Q: The target is a bacterial XRE family transcriptional regulator, with this sequence: MKNFKGSMSMSEAVRRMVDDSGLPLKAIAAETGKGYTTLYRELDSEDDGAKIGVDTLPLLIRACCGDAPQEPPLPLVVLAARFGFRLVSDDVQPDKDDVRDECLDDGQALAAFHRAVREGKANPHTIEQMATELATEIAETSAAYASEWERQNRELQ

The starting binder is a nanobody, numbered sequentially along its chain: QVQLQESGGGLVQPGGSLRLSCAASGRTDNIYAMSWFRQAPGKEREFVAVALVILGETFYADSVQGRFTVSRDDAKNTVYLQMNSLKPEDTAVYYCAIILFDSSGRRTTYWGQGTQVTVSA

The two are predicted to dock like this:
Amino acid sequence: MKNFKGSMSMSEAVRRMVDDSGLPLKAIAAETGKGYTTLYRELDSEDDGAKIGVDTLPLLIRACCGDAPQEPPLPLVVLAARFGFRLVSDDVQPDKDDVRDECLDDGQALAAFHRAVREGKANPHTIEQMATELATEIAETSAAYASEWERQNRELQ
Amino acid sequence: QVQLQESGGGLVQPGGSLRLSCAASGRTDNIYAMSWFRQAPGKEREFVAVALVILGETFYADSVQGRFTVSRDDAKNTVYLQMNSLKPEDTAVYYCAIILFDSSGRRTTYWGQGTQVTVSA
Repeated sequence: MKNFKGSMSMSEAVRRMVDDSGLPLKAIAAETGKGYTTLYRELDSEDDGAKIGVDTLPLLIRACCGDAPQEPPLPLVVLAARFGFRLVSDDVQPDKDDVRDECLDDGQALAAFHRAVREGKANPHTIEQMATELATEIAETSAAYASEWERQNRELQ
Repeated sequence: QVQLQESGGGLVQPGGSLRLSCAASGRTDNIYAMSWFRQAPGKEREFVAVALVILGETFYADSVQGRFTVSRDDAKNTVYLQMNSLKPEDTAVYYCAIILFDSSGRRTTYWGQGTQVTVSA
């Protein structure tokens, strides 16, 4: 998982997500069922009197990013990083037909990561990106195994 | 996979009108929004208008509010942009964009190739 960028606030993370959605704020408000003026005030960095409710955040994420975004929504990244957690996707789809081919990819990625760490020349952000990519590859292998296991057990029944 | 085909651009005098079309083909079930963006030379792409498919509502950038109208023909999976009272500032390449959710709930945006609109005397 990528590191939290500087001291970005949760409000800034939400505003950035909305800005990157490709939809105007009025459309986001309509999709979430919030009034435009209410949402505008909640996202306004200069209005300390209006706060985004905790239950509004999932609605905003759905409207801006969907139910299963390919990249973690920025507000989740910021929140997780503040408490020292990383995000991994639950819905990882393998690219390979065979679990053993996924395992080979994992081994190559692990070796590259270890070599970079042992050489000690890459900056820490590069090392962390490699670690995040490796975690994703391992999750893909796990998903491939689970999918094949369920298919085999369903067919035998 | 969605293919977008824009049409209707051209040269027009100030105060004139144009109607842009964008036809979507391919896997077009679950379209969430159909929208228009534009990019003038040397500027960043900017939002123009959007039609939300399920809600049936439309929204516009402030700079075009009252002059442009977005509409849809659901039978043809086509979005239109009616542009009235055109100004030289509206000169840009206009892009159609479609946002959809796939069966797993992932949000994907498809872009058209763009159509040139030029407003000059």

A: All structures and binding outcomes here are computed predictions rather than measurements.

Q: Does a candidate with L55I, in the binder's CDR2, bind better or worse than the starting design?

A: Neither; predicted binding is about the same. Leucine packs against target A30 and E31, while isoleucine keeps only A30. The two are equally large and nonpolar, which may be why the swap matters little. The starting design remains the incumbent.

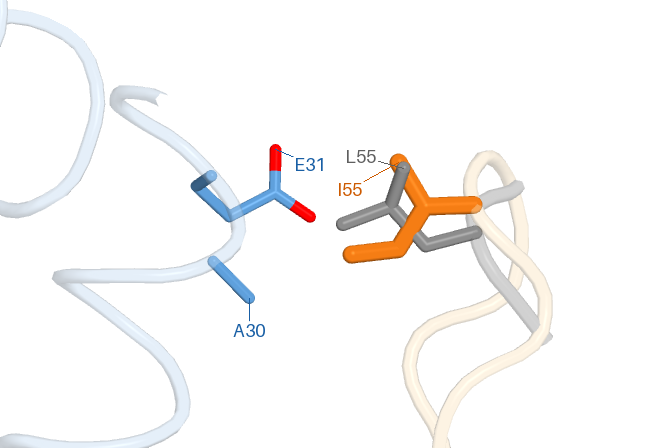
L55I beside target A30 and E31, with the old side chain gray, the new one orange and target residues blue. Each close-up shows one of several predicted models, with close polar atoms joined by dashes; the text goes by what most predictions agree on, which may be fewer bonds.

Q: How does a candidate with Y32H, L52F and G105S, one mutation in each CDR, compare?

A: It is predicted to fall short and is dropped. In the incumbent, Y32 packs against target L23 and E31 and hydrogen-bonds to the A63 backbone, L52 rests on A27 and E31, and G105 pairs its backbone with D67 and A68. The candidate has no reliable pose, so its contacts are unknown and no single mutation can be blamed.

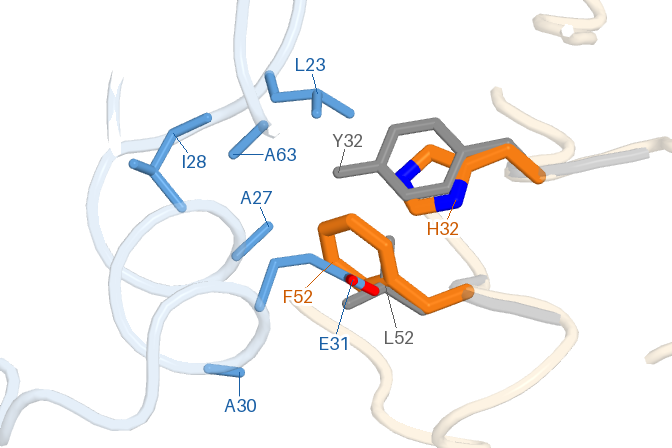
Y32H and L52F overlaid on the incumbent's pose, near target L23, A27, E31 and A63.

Q: Does L52M, in CDR2, hold the target more firmly?

A: Yes, far more firmly in the prediction. Methionine keeps leucine's contacts with target A27 and E31 and adds L23. Its longer, unbranched chain probably reaches nonpolar surface that leucine cannot. The gain comes even though binder G105 loses its hydrogen bond to D67 and binder R107 stops packing against C64. This candidate becomes the incumbent.

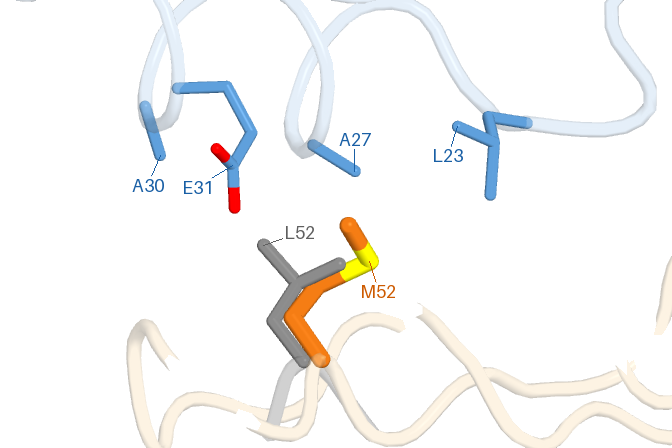
L52M with target L23, A27, A30 and E31.

Q: Is binding better or worse with I54R, L55I and G56N together in CDR2?

A: Better; predicted binding improves, and all three carry forward. I54 has no lasting contact, whereas arginine forms a salt bridge with target E31 and a hydrogen bond to its backbone. I55 packs against A30 and E31 as leucine did, position 56 still has no stable contact, and binder Y32 adds packing against A63. The new charge pair is the likeliest cause, especially as L55I was neutral earlier, but no candidate isolates it.

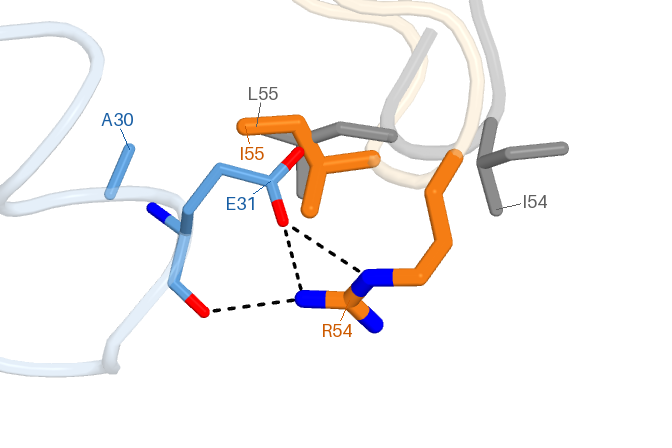
I54R and L55I beside target A30 and E31.

Q: How does the reversion M52L compare with this incumbent?

A: It falls short in predicted affinity, so methionine stays. Leucine still meets target A27 and E31 but loses L23, and binder I55 loses its contact with E31. Methionine now wins in two backgrounds, supporting the idea that reaching L23 matters.

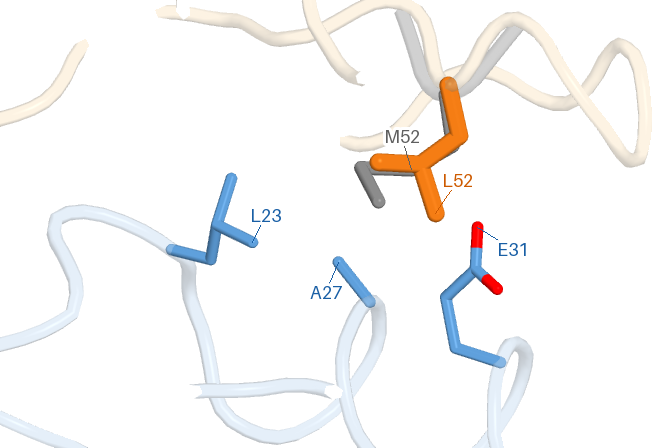
M52L with target L23, A27 and E31.

Q: Does S104G, in CDR3, give a firmer hold?

A: No, the modelled hold is about as firm. Serine and glycine both only graze target A68, so the serine side chain seems to contribute little. The incumbent stays.

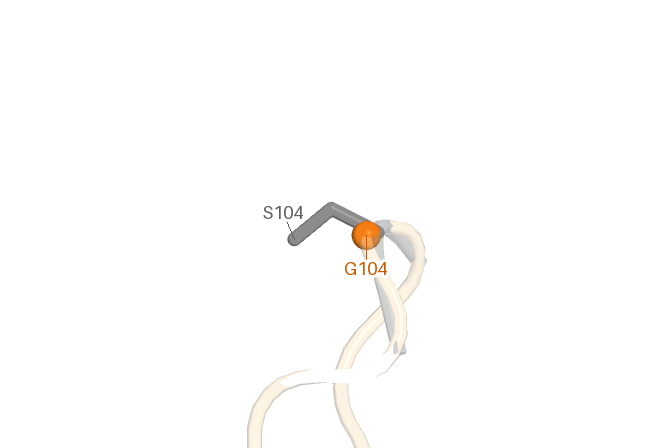
S104G, with no target residue close enough to be shown.

Q: With Y32N in CDR1, does the nanobody bind the target better or worse than the incumbent?

A: Worse; predicted binding drops. Tyrosine packs against target L23, E31 and A63 and hydrogen-bonds to the A63 backbone. Asparagine merely brushes L23 and E31, probably being too short to fill the space or reach that backbone. Binder R107 regains packing against C64, but that does not compensate, and Y32 is kept.

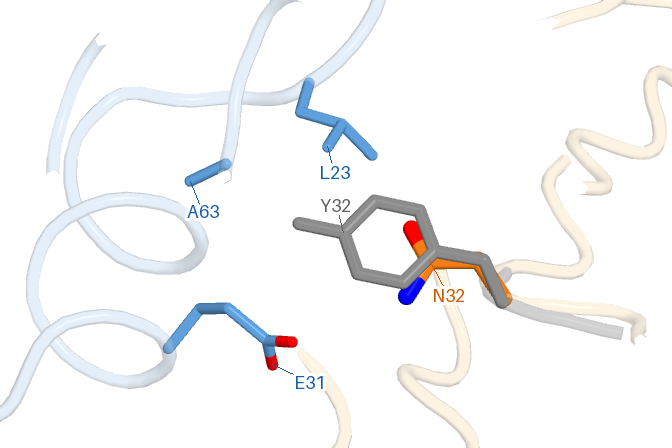
Y32N with target L23, E31 and A63.

Q: How does E57K, in CDR2, compare?

A: It closely matches the incumbent in predicted affinity and is not adopted. Glutamate only skims target A30, and lysine makes no consistent contact. Reversing the charge probably matters little because neither residue has a charged partner on the target.

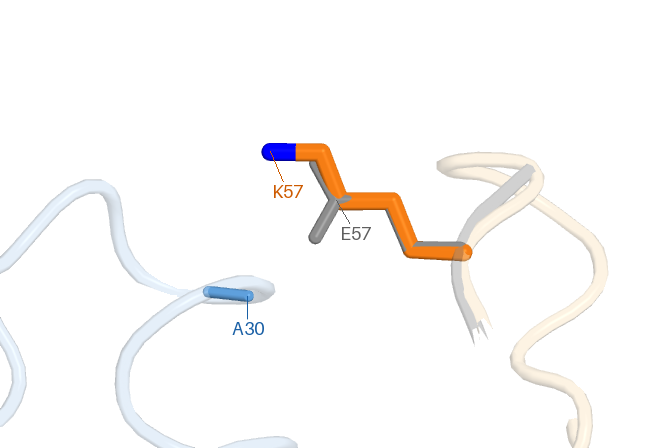
E57K near target A30.

Q: Is the target held more firmly with G105K, in CDR3?

A: No, about as firmly, according to the prediction. Glycine's backbone hydrogen bonds to the target loop at D67 and A68 give way to lysine's packing and salt bridge with D67. The gain may simply offset the loss, so a new salt bridge need not be an improvement. G105 stays.

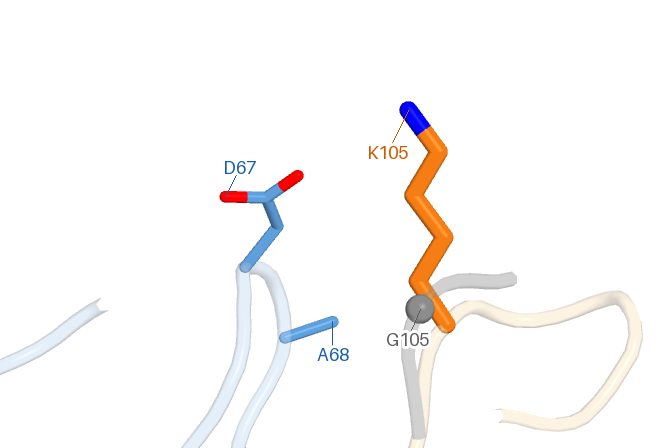
G105K with target D67 and A68.

Q: Does a candidate combining I55Y, F59Q and G105S bind better or worse?

A: Far worse in the prediction, and none of the three is kept. Y55 loses isoleucine's packing against target A30 and E31. Q59 gives up phenylalanine's contacts with K26, A27 and A30 and just grazes P24, while S105 loses the backbone pairing and only brushes A68.

The binder shifts, and its Y32 loses E31 and A63. Its framework makes new polar contacts, S35 with target G22 and R45 with D19 and D20, but these appear a poor substitute for the helix packing. The individual mutations' shares cannot be separated.

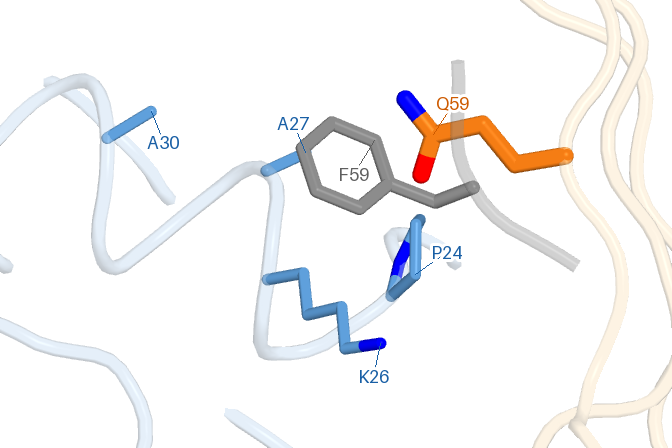
F59Q with target P24, K26, A27 and A30.

Q: How does S104E compare in affinity?

A: It is predicted to match the incumbent, which stays. Like serine, glutamate barely reaches target A68, and it also brushes Q93. With glycine neutral too, this looks like a tolerant position at the edge of the interface.

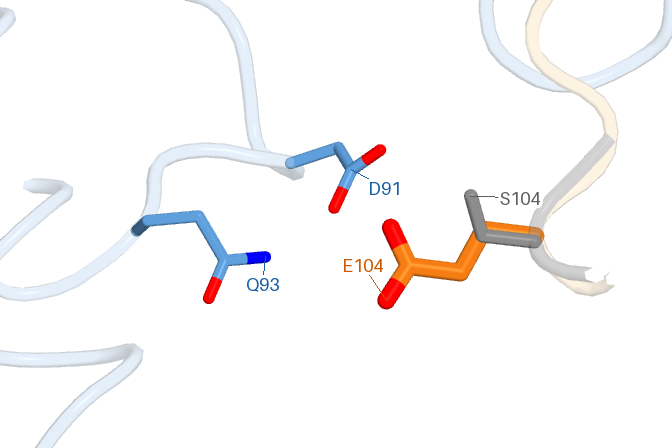
S104E near target D91 and Q93.

Q: Does R107P, in CDR3, tighten the hold?

A: No, the predicted hold is far weaker. Arginine hydrogen-bonds to the backbones of target S21 and C64 and packs against S21; proline only packs against C65. Binder F37 also loses target G22, and G105 loses its bond to A68.

New contacts from binder F101 to C65, S104 to Q70 and R106 to E71 do not make up for this. Proline cannot donate hydrogen bonds and restricts the backbone, so it may both remove an anchor and reshape the loop. R107 is retained.

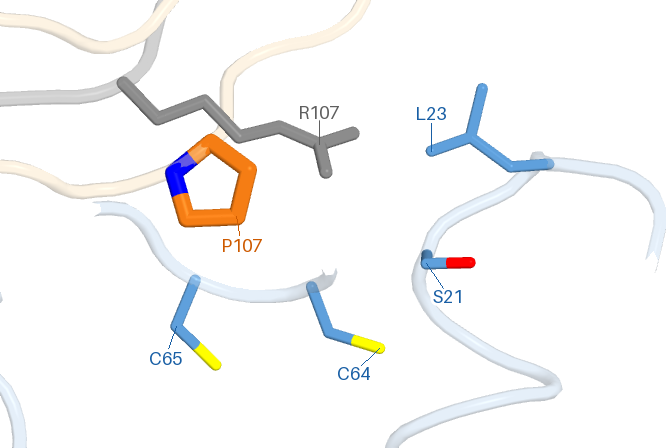
R107P with target S21, L23, C64 and C65.

Q: Is a candidate with Y32L, F59Q and R107F better or worse?

A: Far worse by prediction, so it is discarded. No dependable pose emerges. Chemically, it removes the groups through which Y32 bonds to target A63 and R107 to S21 and C64, along with the F59 ring that lies on K26, A27 and A30. Earlier single mutations at 32 and 107 were each harmful, but each one's part here is unknown.

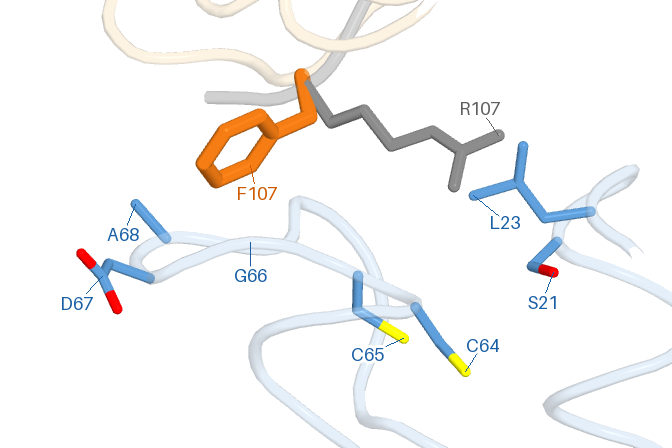
R107F overlaid on the incumbent's pose, near target S21, L23, C64 and C65.

Q: How does the combination of I55A, F101L and S104N compare?

A: It falls far short in the prediction and is set aside. The binder loses I55's packing against target A30 and E31, F101's against G66, and S104's light touch on A68. None of the replacements makes a lasting contact.

The pose moves: binder Y32 leaves A63 and trades packing on E31 for a hydrogen bond, while framework S35 and R45 engage target G22 and D20. Since 104 tolerates other changes, the smaller side chains at 55 and 101 are the likelier causes.

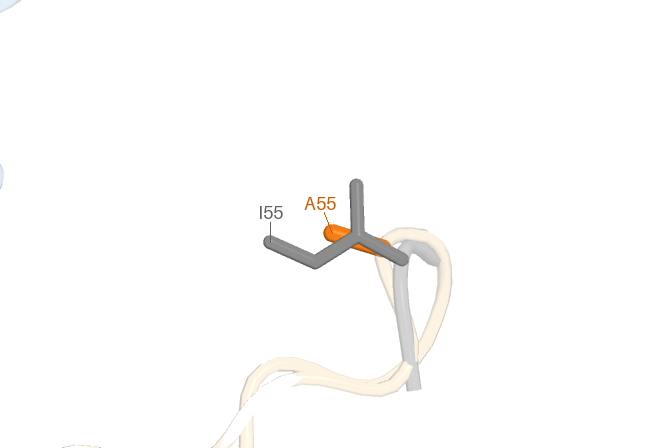
I55A with the incumbent overlaid on the new pose and no target residue close enough to be shown.

Q: Do I55H, F59K and R106Q give a firmer hold?

A: No, the expected hold is far weaker, and the incumbent stands. There is no trustworthy pose to inspect. I55 and F59 normally cover the target helix from K26 to E31, and R106 packs against and hydrogen-bonds to Q70. Polar replacements may suit the helix's alanines poorly, though the three effects cannot be untangled.

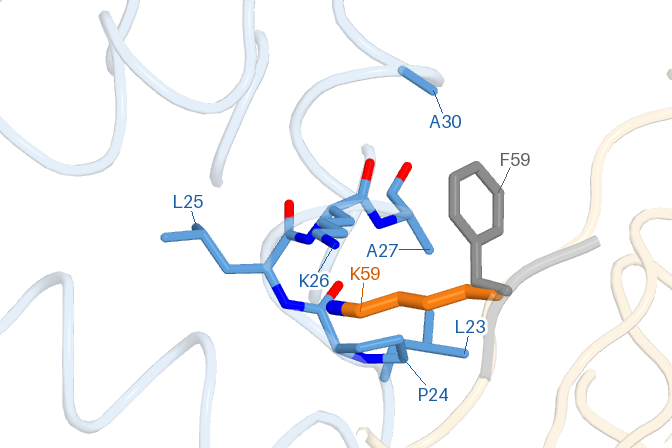
F59K overlaid on the incumbent's pose, near target P24, K26, A27 and A30.

Q: Is binding better or worse with M52H, R54N and R107Y?

A: Predicted binding drops sharply, and none carries forward. The candidate replaces the methionine that reaches target L23, the arginine paired with E31, and the arginine bonded to S21 and C64. Losing these together could explain the result, but without a credible pose that remains an inference.

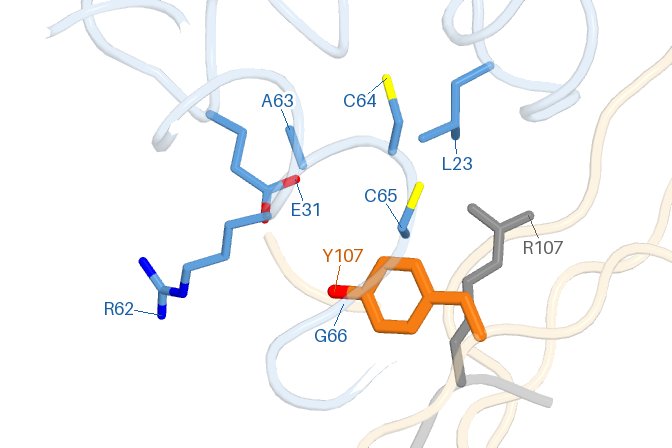
R107Y with nearby target residues, including L23, R62, A63, C64 and C65.

Q: How does I55D compare?

A: It falls far short in predicted affinity, so I55 stays. Isoleucine packs against target A30 and E31, while the aspartate candidate yields no reliable pose. A negative charge would probably be repelled by E31 and be costly to bury against A30. This single mutation shows that position 55 is sensitive, despite accepting either leucine or isoleucine.

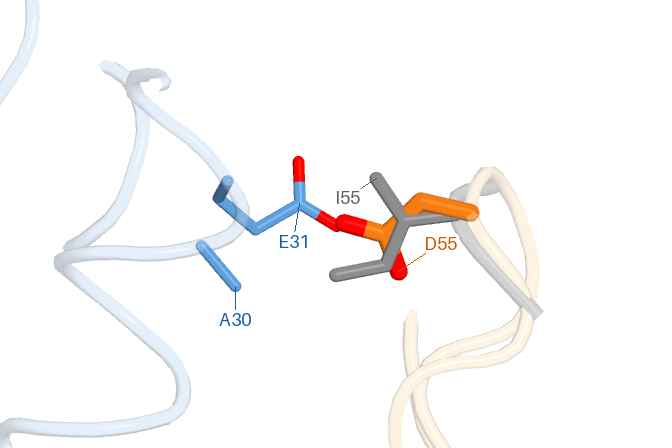
I55D overlaid on the incumbent's pose, beside target A30 and E31.

Q: Which design is best overall?

A: The incumbent carrying L52M, I54R, L55I and G56N is predicted to bind far better than the start, with moderate confidence in its modelled interface. Its sequence is: QVQLQESGGGLVQPGGSLRLSCAASGRTDNIYAMSWFRQAPGKEREFVAVAMVRINETFYADSVQGRFTVSRDDAKNTVYLQMNSLKPEDTAVYYCAIILFDSSGRRTTYWGQGTQVTVSA

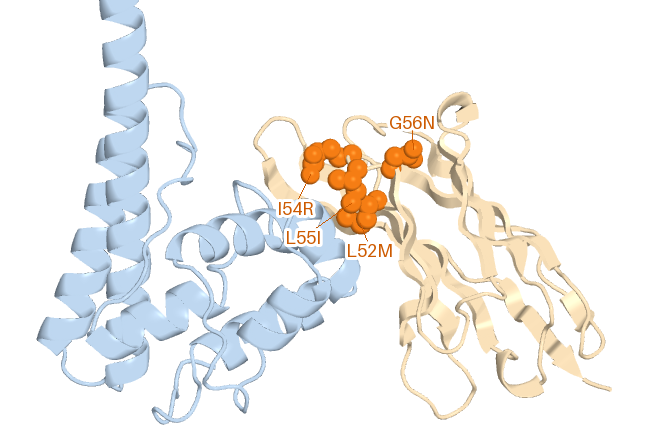
The final complex, with the target pale blue, the binder pale orange and the side chains that differ from the start as orange spheres.

Q: What does this target want from a binder?

A: The predictions favor nonpolar coverage of target L23, A27 and A30, bordered by polar anchors. On the binder, that means flexible methionine at 52, leucine or isoleucine at 55, and tyrosine at 32 to combine packing with a hydrogen bond to A63. Arginine at 107 anchors the S21 and C64 backbones. Arginine at 54 complements E31 and F59 covers the helix, although neither is tested alone.

Binder F37, F47, V50 and I99 supply further packing around target G22 to P24, while F101, G105 and R106 meet the loop from G66 to Q70. Positions 57 and 104 tolerate the changes tried, and lysine at 105 brings no net gain. The predictions argue against an acid at 55, a short polar residue at 32, proline at 107, and replacing several of the contacting side chains at once.